# Reshaping a nanobody against ribosome-binding factor A

The starting design was a 124-residue nanobody set against ribosome-binding factor A from Clostridium novyi.

Target sequence: MARYRLGRINEEVKKEISNIIRDDIHDPRLTGMVSVTRVEVTNDLRYAKVFISIFGSDESKTETLEALKSSAGFIRREVGHRVKLRYTPEILLELDESIEHGMHINDLLSNLKEKKRNDNR

Starting nanobody: EVQLVESGGGLVQPGGSLRLSCAASGFTVDDYTMGWFRQAPGQEREFVALILPRSDRTDYSDSAKGRFTISRDNAKNTVYLQMNSLKPEDTGVYFCAAQGGRGRGGGYVDEIYWGQGTQVTVSS

Co-folded model of the target and the binder:
Amino acid sequence: MARYRLGRINEEVKKEISNIIRDDIHDPRLTGMVSVTRVEVTNDLRYAKVFISIFGSDESKTETLEALKSSAGFIRREVGHRVKLRYTPEILLELDESIEHGMHINDLLSNLKEKKRNDNR
Amino acid sequence: EVQLVESGGGLVQPGGSLRLSCAASGFTVDDYTMGWFRQAPGQEREFVALILPRSDRTDYSDSAKGRFTISRDNAKNTVYLQMNSLKPEDTGVYFCAAQGGRGRGGGYVDEIYWGQGTQVTVSS
Repeated sequence: MARYRLGRINEEVKKEISNIIRDDIHDPRLTGMVSVTRVEVTNDLRYAKVFISIFGSDESKTETLEALKSSAGFIRREVGHRVKLRYTPEILLELDESIEHGMHINDLLSNLKEKKRNDNR
Repeated sequence: EVQLVESGGGLVQPGGSLRLSCAASGFTVDDYTMGWFRQAPGQEREFVALILPRSDRTDYSDSAKGRFTISRDNAKNTVYLQMNSLKPEDTGVYFCAAQGGRGRGGGYVDEIYWGQGTQVTVSS
């Protein structure tokens, strides 16, 4: 149904925005470690709310947020090239202030834990 | 396959020093944002230090600033955390973290990779 399709869109946009931020934004103010925690594309596909978590000093968090906001147009264009949607949504950056950002761990195996490849093997 | 192995933790008295190491495999540490985090029992993992890819730019938490130094040795593909003037509140498990892009290696990374951690205990 439409909800299921939107969930896949959210995940694909999340993936590509994460890659764009790490690979393609060269703004020197991007100094913190950035995680895109979730993406919520609106039902009409006009907006994508992009929730981000930034690790770093308070100064680094501020600089990083400013860099990402000034890059929103670039991010949108790259999303349009990489994700084949009927409409390319405008990017709305939101700071994810949930301190449970340790959720990369609590998302458990969204990361695939695989790898506890320690020497015990 | 990305792996991070921390070492160098131990028991040390207040005012002492330790150097933690994070040996990386599966990627080049110079291409990734590398960082150190720590977690005390019952607490959330907290940021300690990071170093930017291909750069001398570093960043520190308020508690680490002036006492800890993060550094990178590209020849050994290893990141260090030199910890000086240690205090009991520095006690915890220290984790190495790595975040990089898809890069030229073809890997797709949209998340933070974590090591298993090394215990640091500062006892009075």

Numbering runs sequentially along each chain and follows no antibody scheme. The nanobody surrounded the target's Met33, a strand residue, with Thr33 of CDR1, framework Phe37, Leu50 of CDR2, and Gln99 and Ile112 of CDR3. CDR2 also met the target loops around Thr31 and Ser57, while CDR3 reached the target helix bearing Arg22 and Asp23.

Nothing here was measured; every structure and outcome is a prediction. Each round mutated the parent sequence, meaning the best nanobody so far.

## Round 1: Positions 59 and 102

Glutamate in place of Asp59 came together with valine in place of Arg102. Asp59 had hydrogen-bonded to the target's Ser57 and Ser60, and Arg102 had formed a salt bridge with its Asp23.

As I read the prediction, the pair was a loss for binding. The pose shifted, Glu59 kept only a bond to target Ser57, and Val102 found no steady partner. Either mutation could have been responsible.

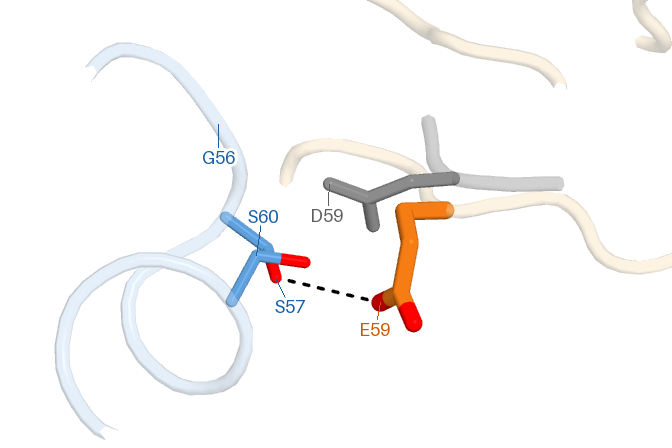
Glutamate (orange) in place of Asp59 (gray), with target Gly56, Ser57 and Ser60 in blue. Only one of the repeated predictions is pictured each time, with dashes for its possible hydrogen bonds; the text follows the consensus of the predictions, so the two can differ.

## Round 2: Position 101

Tryptophan went in place of Gly101, a CDR3 residue that only grazed the target's Arg22 and Asp23.

Were it adopted, the target would be expected to be held about equally tightly. The large ring also just brushed those residues, suggesting it had no pocket to fill.

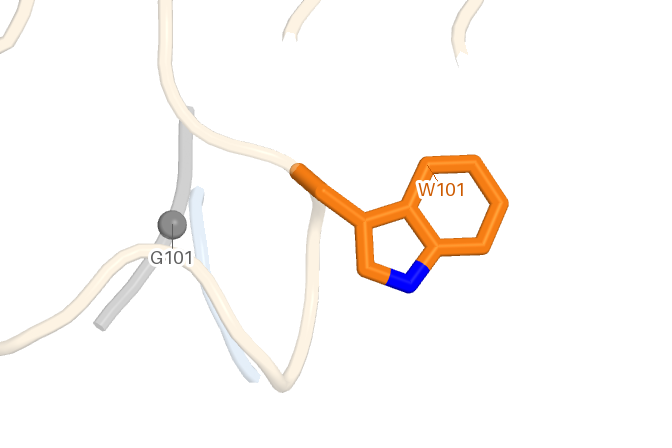
Tryptophan in place of Gly101, with the old binder laid onto the new pose.

## Round 3: Position 99

Next came tryptophan in place of Gln99, which had rested against the target's Met33 and hydrogen-bonded to its Val34 backbone.

The computed call: far worse. No reliable pose emerged, perhaps because so bulky a ring could not fit against the strand.

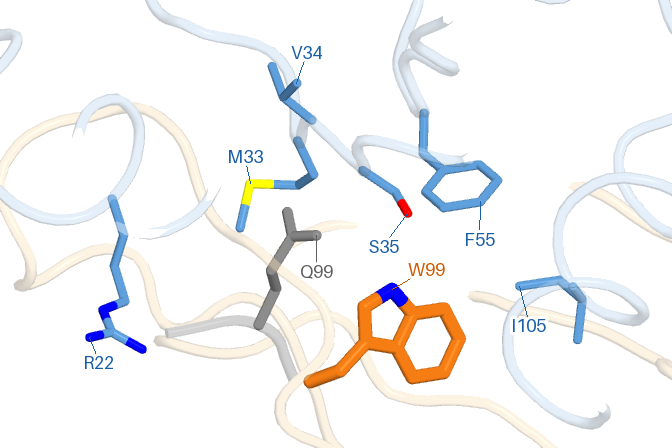
Tryptophan in place of Gln99, with target residues including Met33, Val34 and Ser35.

## Round 4: Position 102

Lysine was tried in place of Arg102, the salt-bridge partner of target Asp23.

Predicted binding was on par with that of the parent sequence. Lys102 merely skimmed the target, but in the shifted pose the nanobody's Gly103 backbone bonded to target Asp23, possibly offsetting the lost bridge.

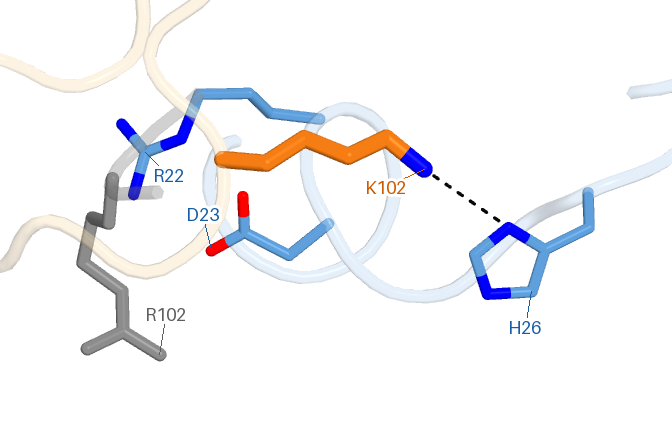
Lysine in place of Arg102 near target Arg22, Asp23 and His26, with the old binder laid onto the new pose.

## Round 5: Position 101

Threonine went in place of Gly101, at the fringe of the target's Arg22 and Asp23.

In this variant, the modelled hold on the target was essentially unchanged. The pose moved, but threonine hardly engaged those residues either. The starting design remained the parent sequence.

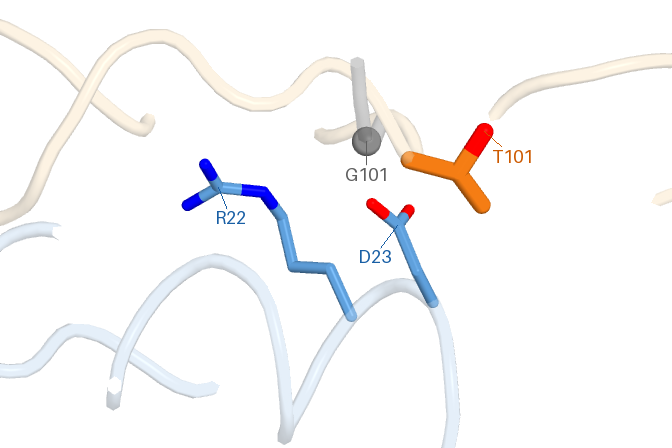
Threonine in place of Gly101, beside target Arg22 and Asp23.

## Round 6: Position 112

This round put leucine in place of Ile112, which had leaned on the target's Met33 and Phe55.

When it entered the parent sequence, predicted binding improved, and it was kept. Leu112 retained those partners and added target Ser35. As the pose shifted, the nanobody's Tyr32 settled against target Arg22, and its Gln99 against target Val34. Moving the side chain's branch outward may have allowed a snugger hydrophobic fit.

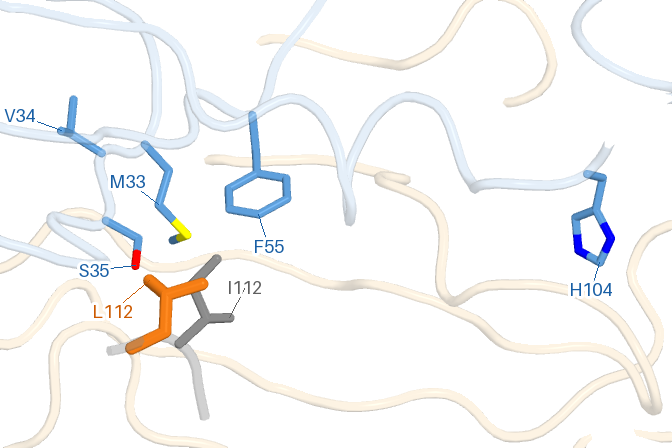
Leucine in place of Ile112, with target residues including Met33, Ser35 and Phe55.

## Round 7: Position 99

Valine went in place of Gln99, which now touched target Val34 and still bonded to its backbone.

To my eye, the prediction showed a loss for binding. In a shifted pose, Val99 lay against the target's Met33, Val34 and Ser35 without that hydrogen bond. Nonpolar contact apparently could not replace it.

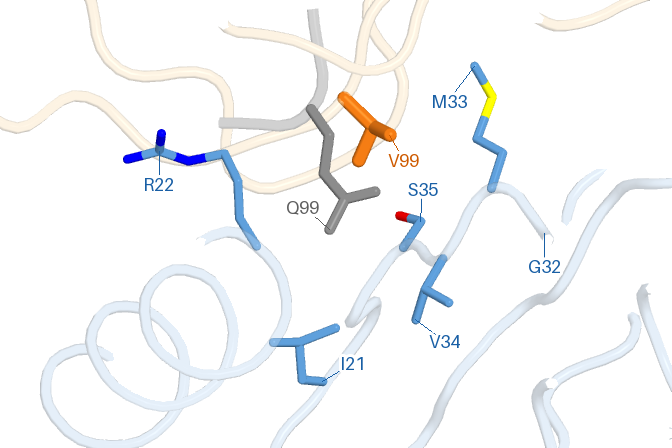
Valine in place of Gln99, with target residues including Met33, Val34 and Ser35.

## Round 8: Position 111

Serine was tried in place of Glu111, a CDR3 residue that had formed a salt bridge with the target's Lys14 and touched its Ser35 and Val36.

Should serine be adopted here, the prediction said, the target would be held about as tightly. The pose shifted, with Ser111 meeting target Ser18 and bonding to the backbone of target Val34 and Val36. It looked like an even trade, and glutamate stayed.

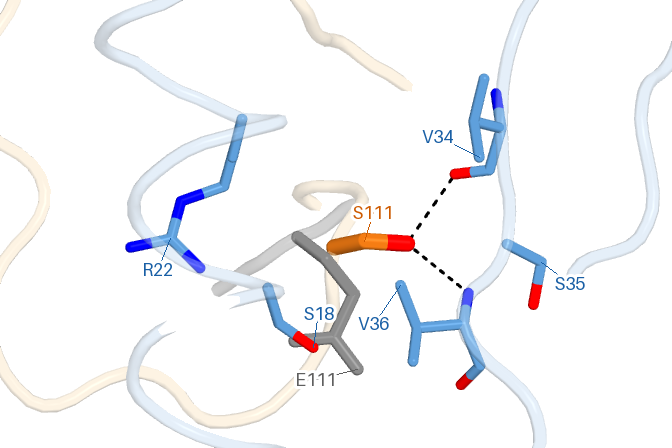
Serine in place of Glu111 near target Ser18, Val34 and Val36, with the old binder laid onto the new pose.

## Round 9: Position 100

Leucine went in place of Gly100, a CDR3 residue by now only faintly touching target Arg22.

The computed call: better, so leucine was carried forward. Its backbone hydrogen-bonded to target Arg22, and the nanobody's Leu50 regained contact with target Met33. Leucine is less flexible than glycine, so it may have helped by steadying the loop.

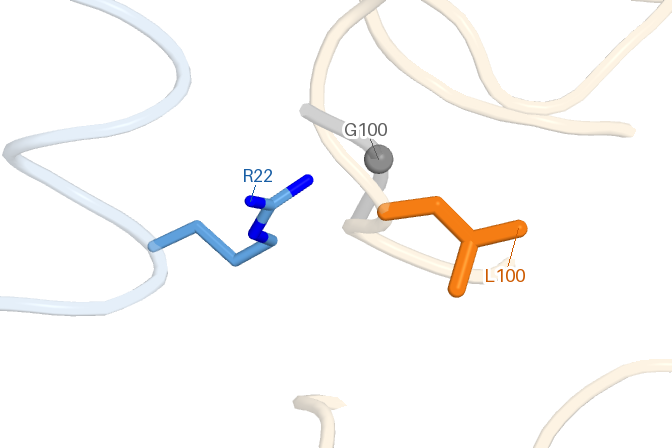
Leucine in place of Gly100 near target Arg22, with the old binder laid onto the new pose.

## Round 10: Position 102

Threonine went in place of Arg102, which now formed a salt bridge with the target's Glu11, touched its Lys15 and made a backbone hydrogen bond to its Asn19.

Modelled binding was level with that of the parent sequence, so arginine stayed. Thr102 touched target Lys15 and bonded to target Ser18. Once again, a salt bridge here seemed replaceable.

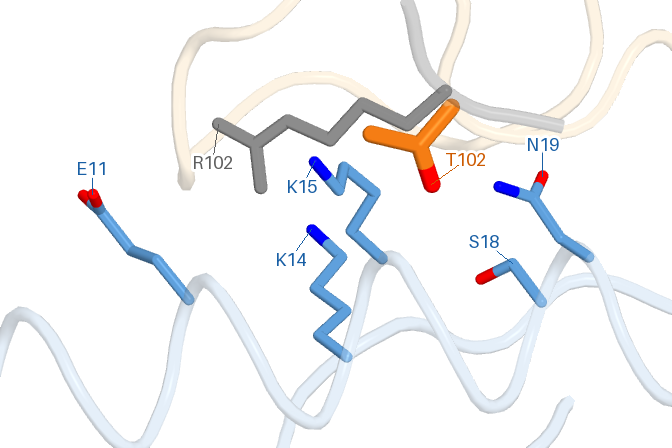
Threonine in place of Arg102, with target Glu11, Lys14, Lys15, Ser18 and Asn19.

## Round 11: Position 111

Serine returned in place of Glu111, which now lay against the target's Lys14 and Ser18, still pairing with the lysine's charge.

In this variant, the predicted hold was stronger, and serine was kept. Ser111 hydrogen-bonded to the backbone of target Val36. The contacts do not explain the contrast with round 8, but Leu100 had arrived in between and may have set the loop to suit a small residue.

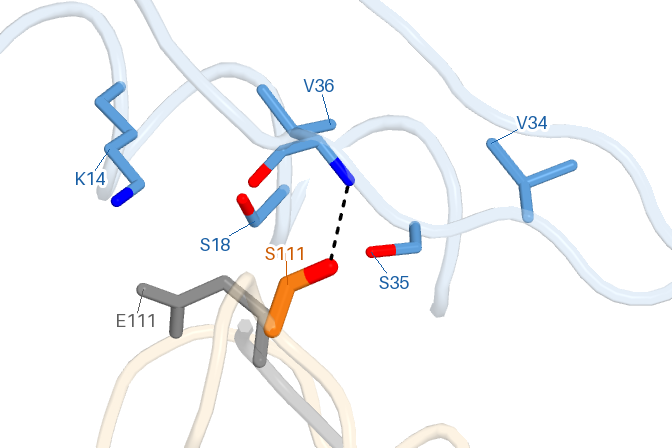
Serine in place of Glu111, with target residues including Lys14, Ser18 and Val36.

## Round 12: Position 52

In CDR2, threonine went in place of Leu52, which had rested on target Thr31.

When it was introduced, predicted binding was greatly weakened, with no trustworthy pose. A short side chain that branches near the backbone may have been unable to reach the target loop.

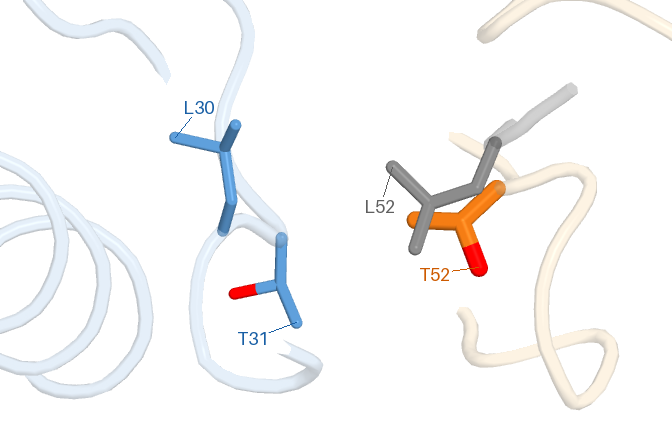
Threonine in place of Leu52, with target Leu30 and Thr31.

## Round 13: Position 50

Tyrosine was tried in place of Leu50, which had nestled against the target's Gly32 and Met33.

The way I see it, this was a large predicted loss for binding. The nanobody could not be placed with confidence, plausibly because the ring crowded a closely fitted spot.

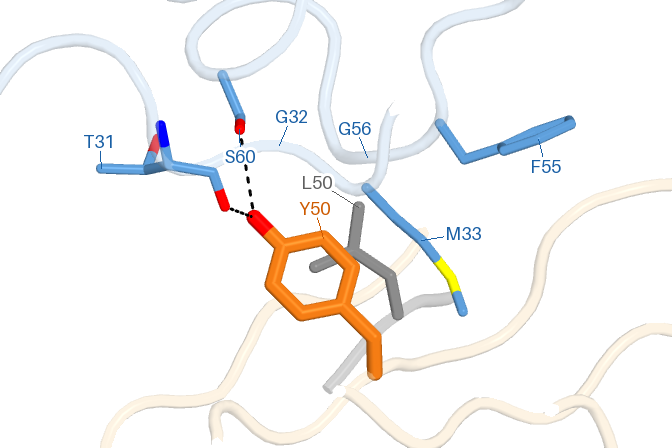
Tyrosine in place of Leu50, with target residues including Gly32, Met33 and Phe55.

## Round 14: Position 52

Lysine went in place of Leu52, the neighbor of target Thr31.

Had it been adopted, the expected grip would have been about the same, so leucine stayed. Lys52 preserved the contact and hydrogen-bonded to the backbone of target Leu30 and Gly32. The cost of drawing its charge out of water may have cancelled that benefit.

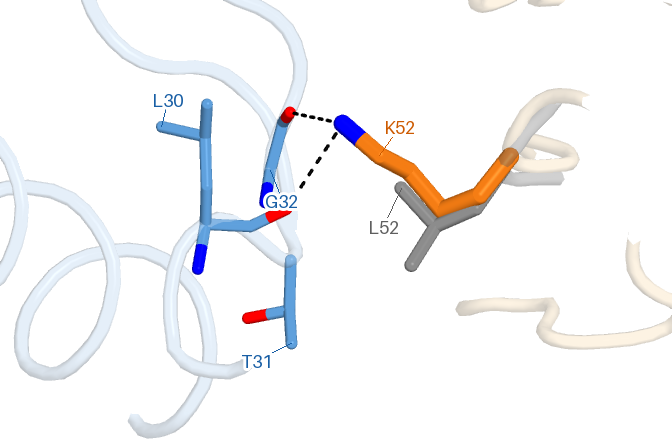
Lysine in place of Leu52, with target Leu30, Thr31 and Gly32.

## Round 15: Position 59

Serine went in place of Asp59, the CDR2 residue that sat against target Ser57 and bonded to it and to target Ser60.

Predicted binding was worse than that of the parent sequence. Ser59 kept the hydrogen bonds but lost the close packing, and the pose shifted. Aspartate's size or charge probably mattered too.

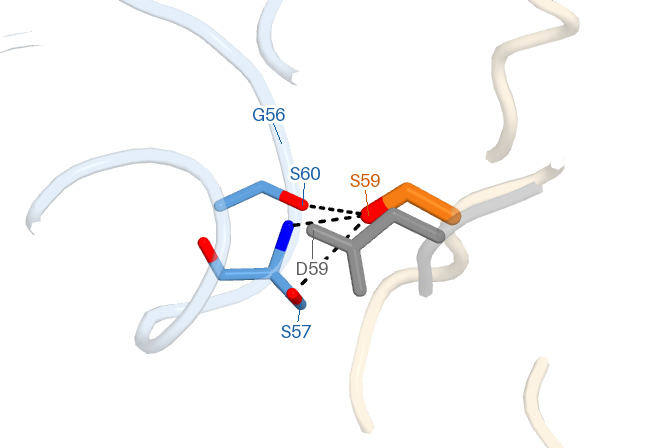
Serine in place of Asp59, with target Gly56, Ser57 and Ser60.

## Round 16: Positions 52 and 102

Lysine in place of Leu52 was combined with threonine in place of Arg102. Leu52 had contacted target Thr31, while Arg102 by now only grazed target Asn19.

In this variant, the modelled hold was stronger, and both mutations were kept. Lys52 repeated its round 14 contacts, and Thr102 lay against the target's Lys14 and Lys15. Each had been neutral alone, threonine in an earlier parent sequence, so neither earns sole credit. Small benefits may have added up.

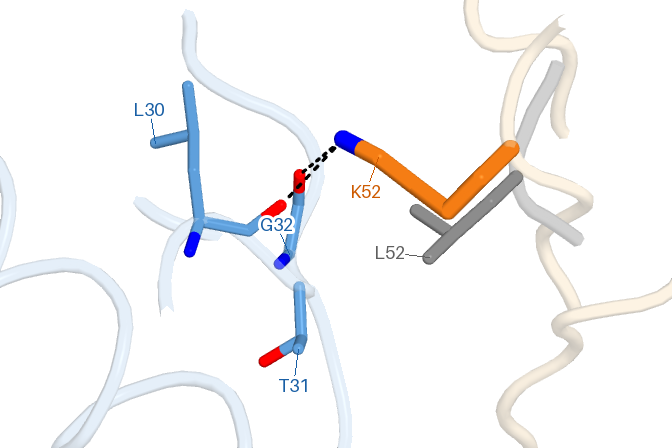
Lysine in place of Leu52, beside target Leu30, Thr31 and Gly32.

## Round 17: Position 52

Histidine went in place of Lys52, which had touched target Thr31 and bonded to the backbone on either side.

When it was introduced, predicted binding weakened, so lysine stayed. His52 bonded to the backbone of target Thr31 instead, and the shifted pose cost the nanobody's Arg57 its contact with that residue. New contacts elsewhere did not compensate. The rigid ring probably fitted this loop less well than a flexible chain.

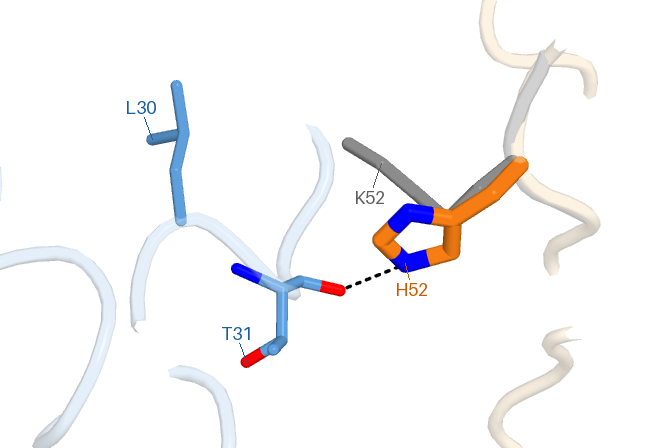
Histidine in place of Lys52 near target Leu30 and Thr31, with the old binder laid onto the new pose.

## The resulting design

The best design came from round 16, with lysine in place of Leu52, leucine in place of Gly100, threonine in place of Arg102, serine in place of Glu111 and leucine in place of Ile112. It was predicted to bind far better than the start, through a confidently modelled interface.

Final nanobody: EVQLVESGGGLVQPGGSLRLSCAASGFTVDDYTMGWFRQAPGQEREFVALIKPRSDRTDYSDSAKGRFTISRDNAKNTVYLQMNSLKPEDTGVYFCAAQLGTGRGGGYVDSLYWGQGTQVTVSS

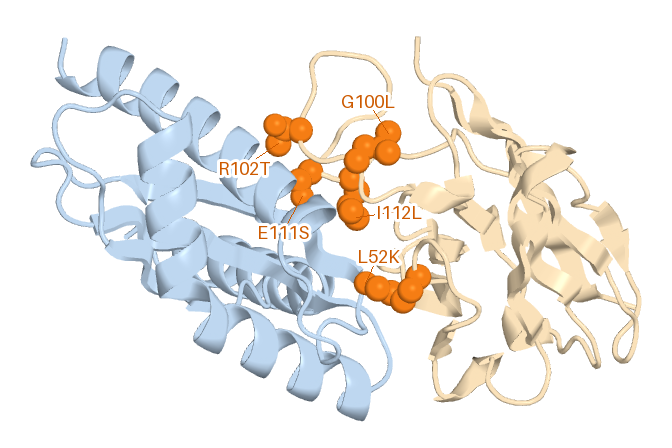
The final complex, with the target pale blue, the binder pale orange and side chains that differ from the start as orange spheres.

## What this target wants

The predictions favored close hydrophobic packing around the target's Met33 and Phe55, supplied by the nanobody's Phe37, Phe47, Leu50 and Leu112. Around that core, they favored hydrogen bonds to target backbone: Gln99 to target Val34, Ser111 to target Val36, and Asp59 to target Ser57.

Nanobody position 52 suited a flexible side chain with some reach, either leucine or lysine, and did best as lysine alongside Thr102. Facing the target helix, position 100 preferred leucine to glycine, position 101 tolerated both replacements, and position 102 needed no salt bridge.

The predictions argued against large aromatic rings at nanobody positions 50 and 99, valine at 99, threonine or histidine at 52, and serine at 59. They also rewarded retrying neutral mutations, since several became part of an improvement once the surrounding sequence had changed.